Side-chain swaps in a minibinder against a DUF427 domain-containing protein

A surface that mixes exposed backbone, proline and aromatic rings, and charged side chains asks a binder to cover nonpolar patches without stranding the polar groups between them. That was the problem posed by this site, a set of strands and loops on a DUF427 domain-containing protein from Actinomycetes. All structures and outcomes here reflect a computational prediction of the interface, not a laboratory measurement.

Target sequence: MSEGHRITVEPSSARVRVVHGELLLAESERALVLEETGCPPRYYIPAEDVRLDLLTPSDTHTVCPFKGTASYWSLPDAPDLAWAYPEPYDAVAAIKGHLCFYETDVS

Starting binder, 86 residues: NYKNMTRAERKRALRAAFREFREVHKRVKREAKRKGWTQEEFFIKATEELSKLLKKHGLEGRAEIHFVNDNHLMIHTVDGIEELRL

A model of the two together, with the target as the first chain:
């Protein structure tokens, strides 16, 4: 029998940094690492550690059937580079108030 | 693992999985209509089927599947976001 879809969310003490060109968009040692069946690992960074003032809210919204509805943020040359789940499903409630980027440097 | 494929190879594999998914998507939509599935149930099944195709093409663990609507997906990859319009 195959196993079902699995998601784990755990604190990480690794330093994560998000840089785009010369902009430091985020830096944190309080990220959550989300691991999901069939998906790459993702780092969810507390919103207070993200330079939201440098990002533009996007009209893009998508549904992940396992996490909820994602909202997105952009830069002029990087549309929808960041996302978040403002009302995540109970199974992933911990990621509320965190943003994820498609590319994150982890050390 | 990730080191075994170049960016170009990953993009070609993704496009191949997308091509195969077009017929699978039609089949899943027909099943959803016949069985009266909710949108969430349709998204779960479509995700399962696309994930199988991604794995077949060596992209297991490389892509996260998101839906704008029943016919428009955004795939979050290690190389960025790829759109699939059906």
């Amino acid at each position: 029998m195959s196993e079902g879809h699995r998601i784990t969310v755990e604190p990480s003490s690794a330093r994560v940094r998000v840089v785009h060109g010369e902009l430091l968009l985020a830096e944190s040692e309080r990220a959550l690492v989300l691991e999901e069946t069939g998906c790459p690992p993702r780092y969810y960074i507390p919103a207070e550690d993200v330079r939201l003032d440098l990002l533009t809210p996007s009209d893009t919204h998508t549904v992940c059937p396992f996490k909820g509805t994602a909202s997105y943020w952009s830069l002029p040359d990087a549309p929808d580079l960041a996302w978040a789940y403002p009302e995540p499903y109970d199974a992933v409630a911990a990621i509320k108030g965190h943003l994820c980027f498609y590319e994150t440097d982890v050390s | 693992n990730y080191k075994n494929m170049t960016r170009a190879e990953r993009k070609r594999a993704l496009r191949a999985a997308f091509r195969e998914f077009r017929e699978v998507h039609k089949r899943v939509k027909r099943e959803a209509k016949r069985k009266g599935w909710t949108q969430e149930e349709f998204f779960i099944k479509a995700t399962e089927e696309l994930s199988k195709l991604l794995k077949k093409h060596g992209l297991e663990g490389r892509a996260e599947i998101h839906f704008v609507n029943d016919n428009h997906l955004m795939i979050h990859t290690v190389d960025g976001i790829e759109e699939l319009r059906l």

The binder met the target through its second helix, three strands and adjoining loops. Each variant carried one swap and was compared with the current lead, the best design up to that point, which was initially the starting binder.

A63R put a long, positively charged side chain in the binder's first strand, where Ala63 had only grazed target Gly38, Cys39 and Pro40. The predicted effect was weaker binding, and alanine stayed. Arginine engaged those residues no better. Binder Glu64 and His66 gained contacts with target Arg42 and Tyr72, respectively, but Glu64 lost its salt bridge to target Lys67, and binder Thr47 came away from target Phe66. The added bulk may have shifted how the binder sat.

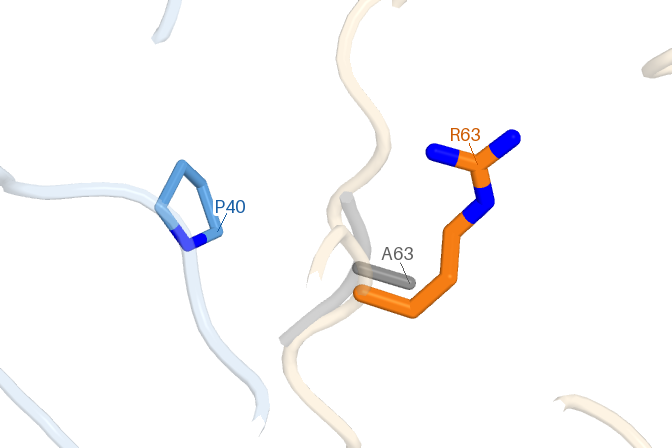
A63R beside target Pro40, with the old side chain in gray, the new one in orange and the target in blue. Throughout, dashed lines are the polar contacts of just the one model drawn; the text goes by what most predictions agree on, which may be fewer bonds.

F67L replaced a first-strand phenylalanine that lay against target Pro65 and shared a backbone hydrogen bond with target Val63. For this variant, predicted affinity fell sharply, and the swap was dropped. The binder could no longer be placed with confidence, so no new contacts could be read. Leucine is also hydrophobic, which suggested that the flat aromatic ring mattered, perhaps by resting on the proline and steadying the backbone pairing.

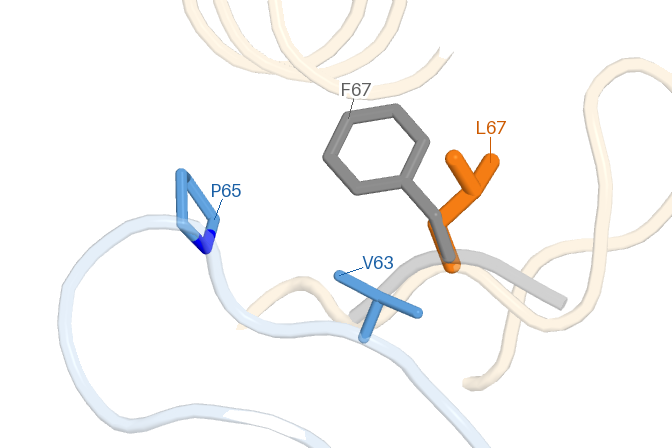
F67L with target Val63 and Pro65.

A63F tried an aromatic ring in place of the binder alanine that skirted target Gly38, Cys39 and Pro40. Introducing it lowered the computed affinity, and it was not kept. The ring made only glancing contact. As with arginine, the links to target Phe66 from binder Thr47 and to target Lys67 from binder Glu64 disappeared, and here binder His66 also lost its hydrogen bond to target Thr62. Similar results from such different residues pointed to size as the problem.

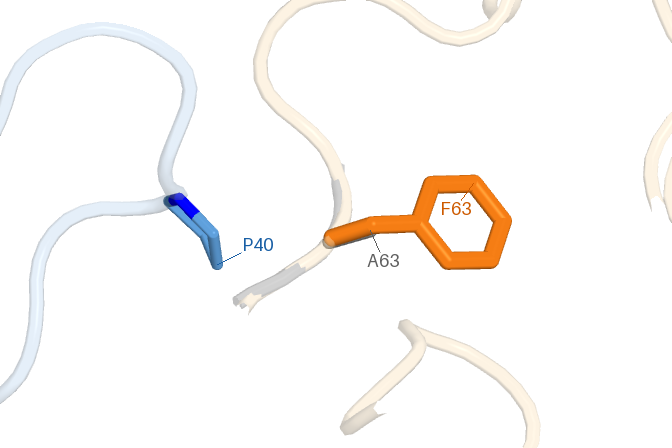
A63F next to target Pro40.

V78H changed a binder loop valine that had no consistent contact with the target. Swapping in histidine left an about equally good binder in the prediction, so valine remained. His78 formed a backbone hydrogen bond with target Tyr102. Such a bond may gain little when it replaces bonds to water.

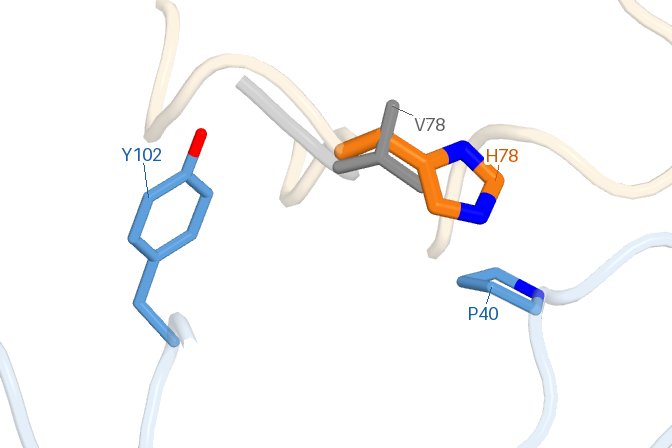
V78H with target Pro40 and Tyr102.

E40R reversed a charge in the binder's second helix, where Glu40 had just brushed target Pro65 and Tyr89. The expected effect was stronger binding, and this variant became the current lead. Arg40 lay against both rings and hydrogen bonded to the backbone of Pro65. Arginine probably suited the spot because its long side chain can cover nonpolar surface while its tip donates a hydrogen bond to a carbonyl, which a charged glutamate cannot do.

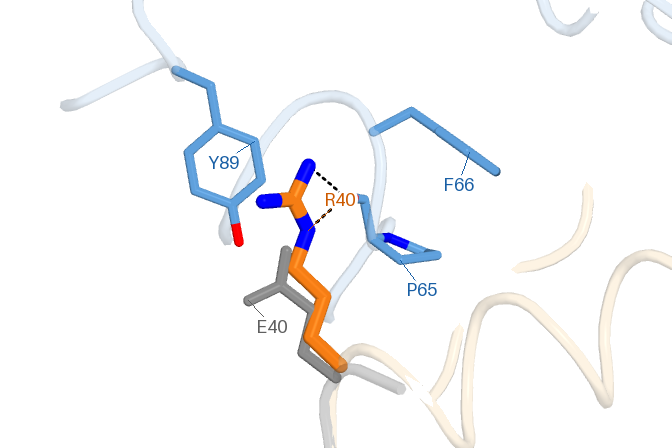
E40R with target Pro65, Phe66 and Tyr89.

E48Y, made with Arg40 in place, altered a glutamate farther along that helix, in faint contact with target Met1 and Ser2. Modelled affinity stayed about level, and the swap was not adopted. The tyrosine rested on target Ser2, while binder Gly80 lost a backbone hydrogen bond with target Tyr102. Chain ends are often mobile, so touching this one may have offered little.

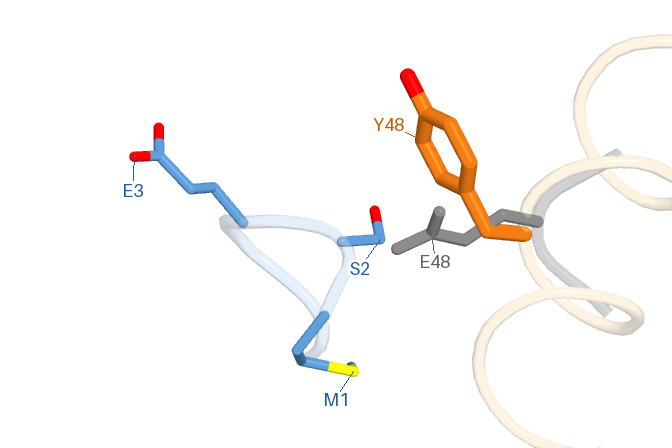
E48Y near target Met1, Ser2 and Glu3.

V68N put a polar amide in the first strand, where binder Val68 had only skimmed target His61 and Thr62. Introducing it greatly lowered predicted affinity, and valine was retained. Asn68 remained at the margin of the interface. Binder His66 gained a hydrogen bond to target Tyr72, but binder Met74 lost its packing there, as did binder Arg40 on target Pro65. Valine favors strands much more than asparagine does, so it plausibly supported the shape of the binding surface.

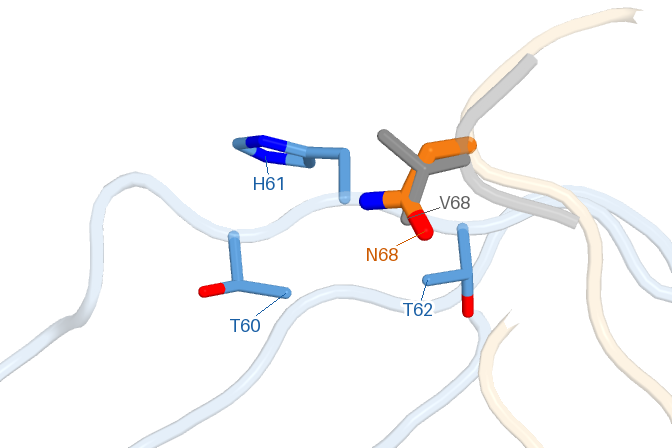
V68N alongside target Thr60, His61 and Thr62.

F43V shortened a second-helix residue whose ring had covered target Val63 and Pro65. The swap left a much weaker binder in the model and was discarded. Valine reached Pro65 but not Val63. Binder Arg40 and Phe67 also lost their packing on target Pro65, and binder Ile44 lost target Phe66. The phenylalanine appeared to hold a whole cluster together around this target loop.

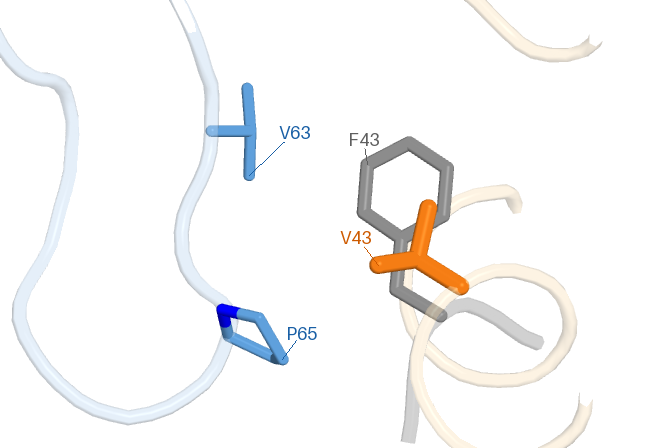
F43V with target Val63 and Pro65.

E48I placed a branched hydrophobic residue where binder Glu48 had lightly touched target Met1 and Ser2. Binding was expected to be neither stronger nor weaker, and the current lead stood. Isoleucine found no lasting target contact, suggesting that the glutamate's charge had contributed little.

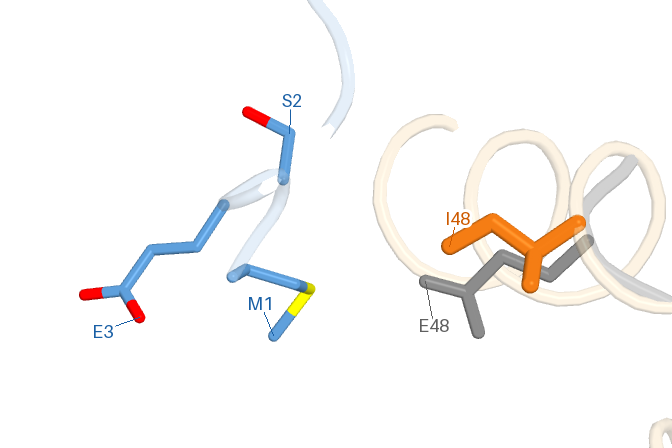
E48I near target Met1, Ser2 and Glu3.

G80W added a large ring to a binder loop, at a glycine whose backbone hydrogen bonded with target Tyr102. Computed affinity held roughly level, so glycine stayed. Trp80 lost that bond and made no steady contact of its own. Nearby, binder Thr77 gained a backbone hydrogen bond with target Arg42 and binder Val78 settled on target Pro40, so gains and losses may have cancelled.

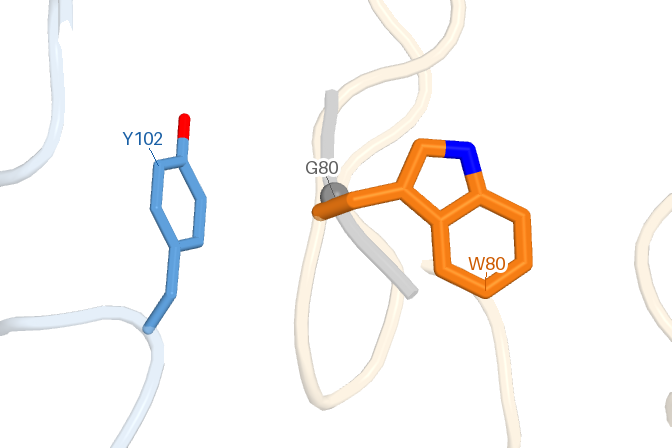
G80W with target Tyr102.

R62F exchanged a binder loop arginine, at the fringe of target Gly38 and Pro40, for phenylalanine. Introducing it raised predicted affinity, and it joined E40R in the current lead. Phe62 itself still hardly met the target, but binder Glu64 now packed against target Arg42 and binder Val78 against target Pro40. The benefit was probably indirect, perhaps through loop shape. Both contacts had also appeared in variants that did not improve, so they were not a full explanation.

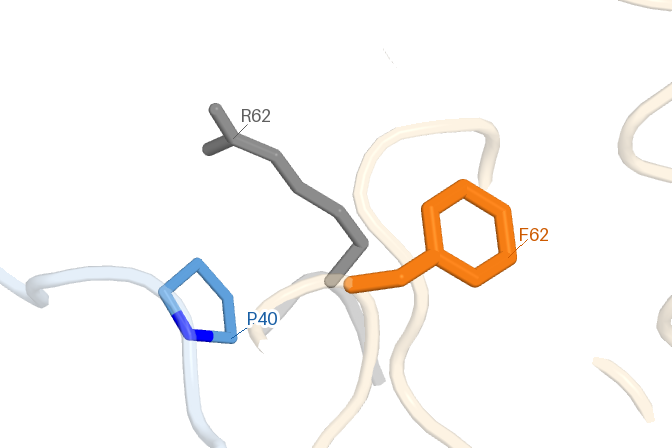
R62F beside target Pro40.

E48Y was then made on this new lead, in which binder Glu48 had no stable target contact. Swapping in tyrosine again left predicted binding about as good as before, and it was not carried forward. The ring merely brushed target Met1. Together with the earlier tyrosine and isoleucine variants, this suggested a tolerant, peripheral position.

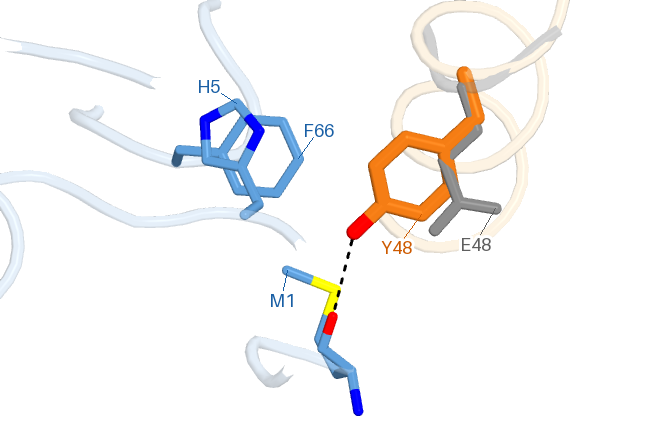
E48Y with target Met1, His5 and Phe66.

I81Y changed a third-strand isoleucine that had rested against target Asp80. The predicted effect on binding was about neutral, and the current lead was unchanged. Tyrosine only grazed target Pro79 and Asp80. Loosening the contact with Asp80 apparently cost little, as might be expected between a hydrocarbon side chain and an acidic one.

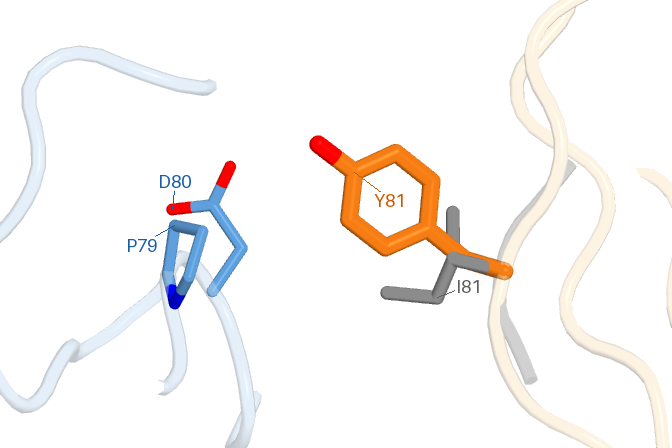
I81Y next to target Pro79 and Asp80.

E64Y removed a first-strand glutamate that packed against target Cys39 and Arg42 and formed a salt bridge with the latter, while sitting near the like charge of target Glu36. For this variant, modelled affinity fell, and glutamate was kept. Tyrosine spread across target Glu36, Cys39, Pro40 and Arg42 and hydrogen bonded to the Pro40 backbone. The salt bridge seemed to be worth more than this broader contact and the relief from repulsion combined.

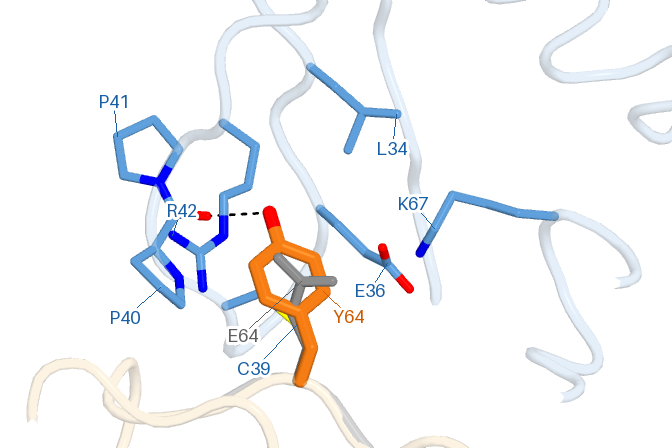
E64Y among target Leu34, Glu36, Cys39, Pro40, Pro41, Arg42 and Lys67.

G80I enlarged the binder loop glycine, which by then made only slight contact with target Tyr102. Introducing isoleucine kept computed affinity about where it was, and the swap was set aside. Ile80 made a backbone hydrogen bond with Tyr102. As with V78H, a bond of this kind brought no evident advantage.

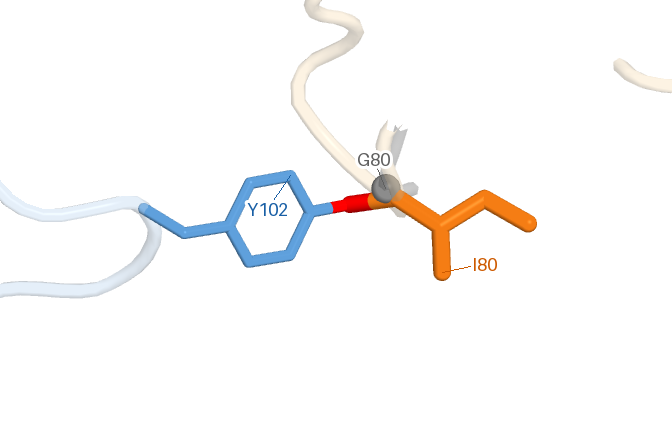
G80I with target Tyr102.

I81P put proline in place of the binder isoleucine lying against target Asp80. The swap left a stronger binder in the prediction and was added to the current lead. Pro81 packed against target Tyr102 instead, and binder His76 gained packing on the same residue, while binder Met74 gave up target Thr60. Proline's compact ring and restricted backbone may have fitted this region to Tyr102, which neither isoleucine nor tyrosine had engaged from this position.

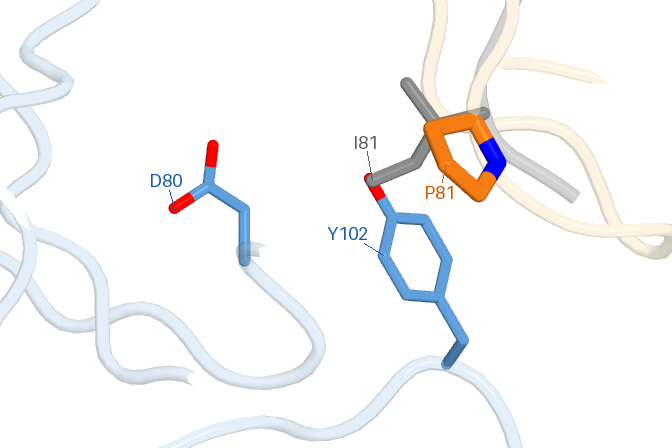
I81P with target Asp80 and Tyr102.

I44Y enlarged a second-helix isoleucine that sat against target Pro65 and Phe66. The expected effect was weaker binding, so isoleucine remained. Tyrosine touched the same residues, and the contacts did not explain the loss. Its bulk or its hydroxyl may have fitted this nonpolar patch less well.

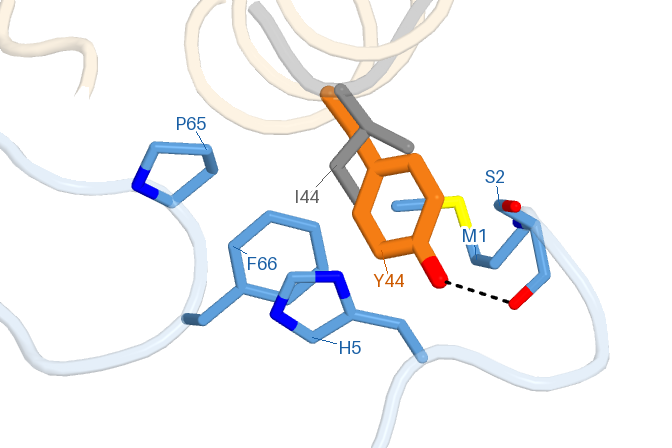
I44Y with target Met1, Ser2, His5, Pro65 and Phe66.

H66Q replaced a first-strand histidine that both packed against and hydrogen bonded to target Thr62. Predicted affinity stayed about level, and histidine was retained. Glutamine preserved both interactions, added a hydrogen bond to target Tyr85 and reached target Cys64, while binder Glu64 lost its packing on target Arg42. Either polar side chain seemed an adequate partner for Thr62.

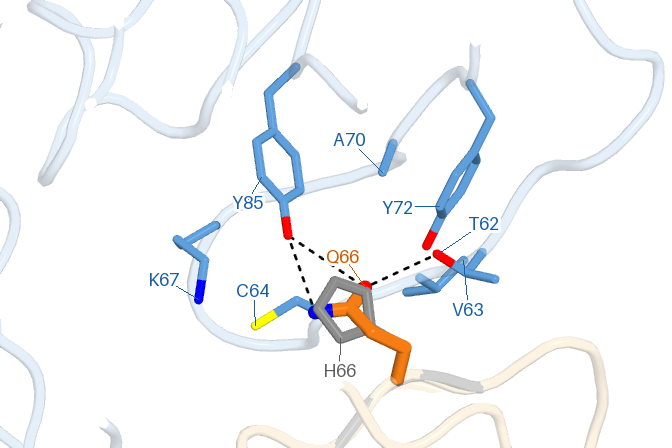
H66Q among target Thr62, Val63, Cys64, Lys67, Ala70, Tyr72 and Tyr85.

The best design overall was E40R/R62F/I81P. It was predicted to bind far better than the starting binder, and its interface was modelled with confidence.

Final binder sequence: NYKNMTRAERKRALRAAFREFREVHKRVKREAKRKGWTQREFFIKATEELSKLLKKHGLEGFAEIHFVNDNHLMIHTVDGPEELRL

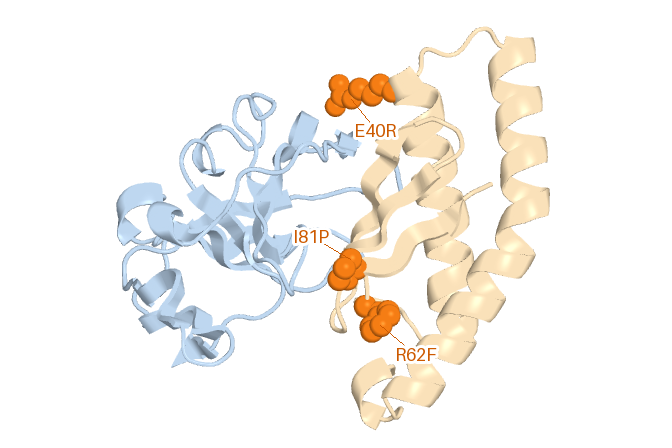
The whole final complex, with the target in pale blue, the binder in pale orange and side chains that differ from the start as orange spheres.

Above all, the predictions favored a binder that enclosed target Val63, Pro65 and Phe66. That called for aromatic rings at binder positions 43 and 67, isoleucine over tyrosine at 44, and an arginine at 40 able to reach target Tyr89 and the Pro65 backbone. Binder Thr47 completed the cover on Phe66, and backbone hydrogen bonds joined binder Phe67 to target Val63 and binder Gly61 to target Gly38.

Beyond that cluster, they favored an acidic residue at binder position 64 facing target Arg42, a hydrogen-bonding histidine or glutamine at 66 facing target Thr62, and proline at 81 against target Tyr102. Binder Phe62 and Val68 were preferred despite little direct contact. Binder Met74 and His76 covered the area around target Tyr72, although no alternatives to them were tried.

The changes to avoid, by these predictions, were shrinking binder Phe43 or Phe67, adding bulk at Ala63, putting asparagine at position 68, and trading the Glu64 salt bridge for wider packing. The swaps tried at binder positions 48, 78 and 80 made little difference to predicted binding, even when they added a contact.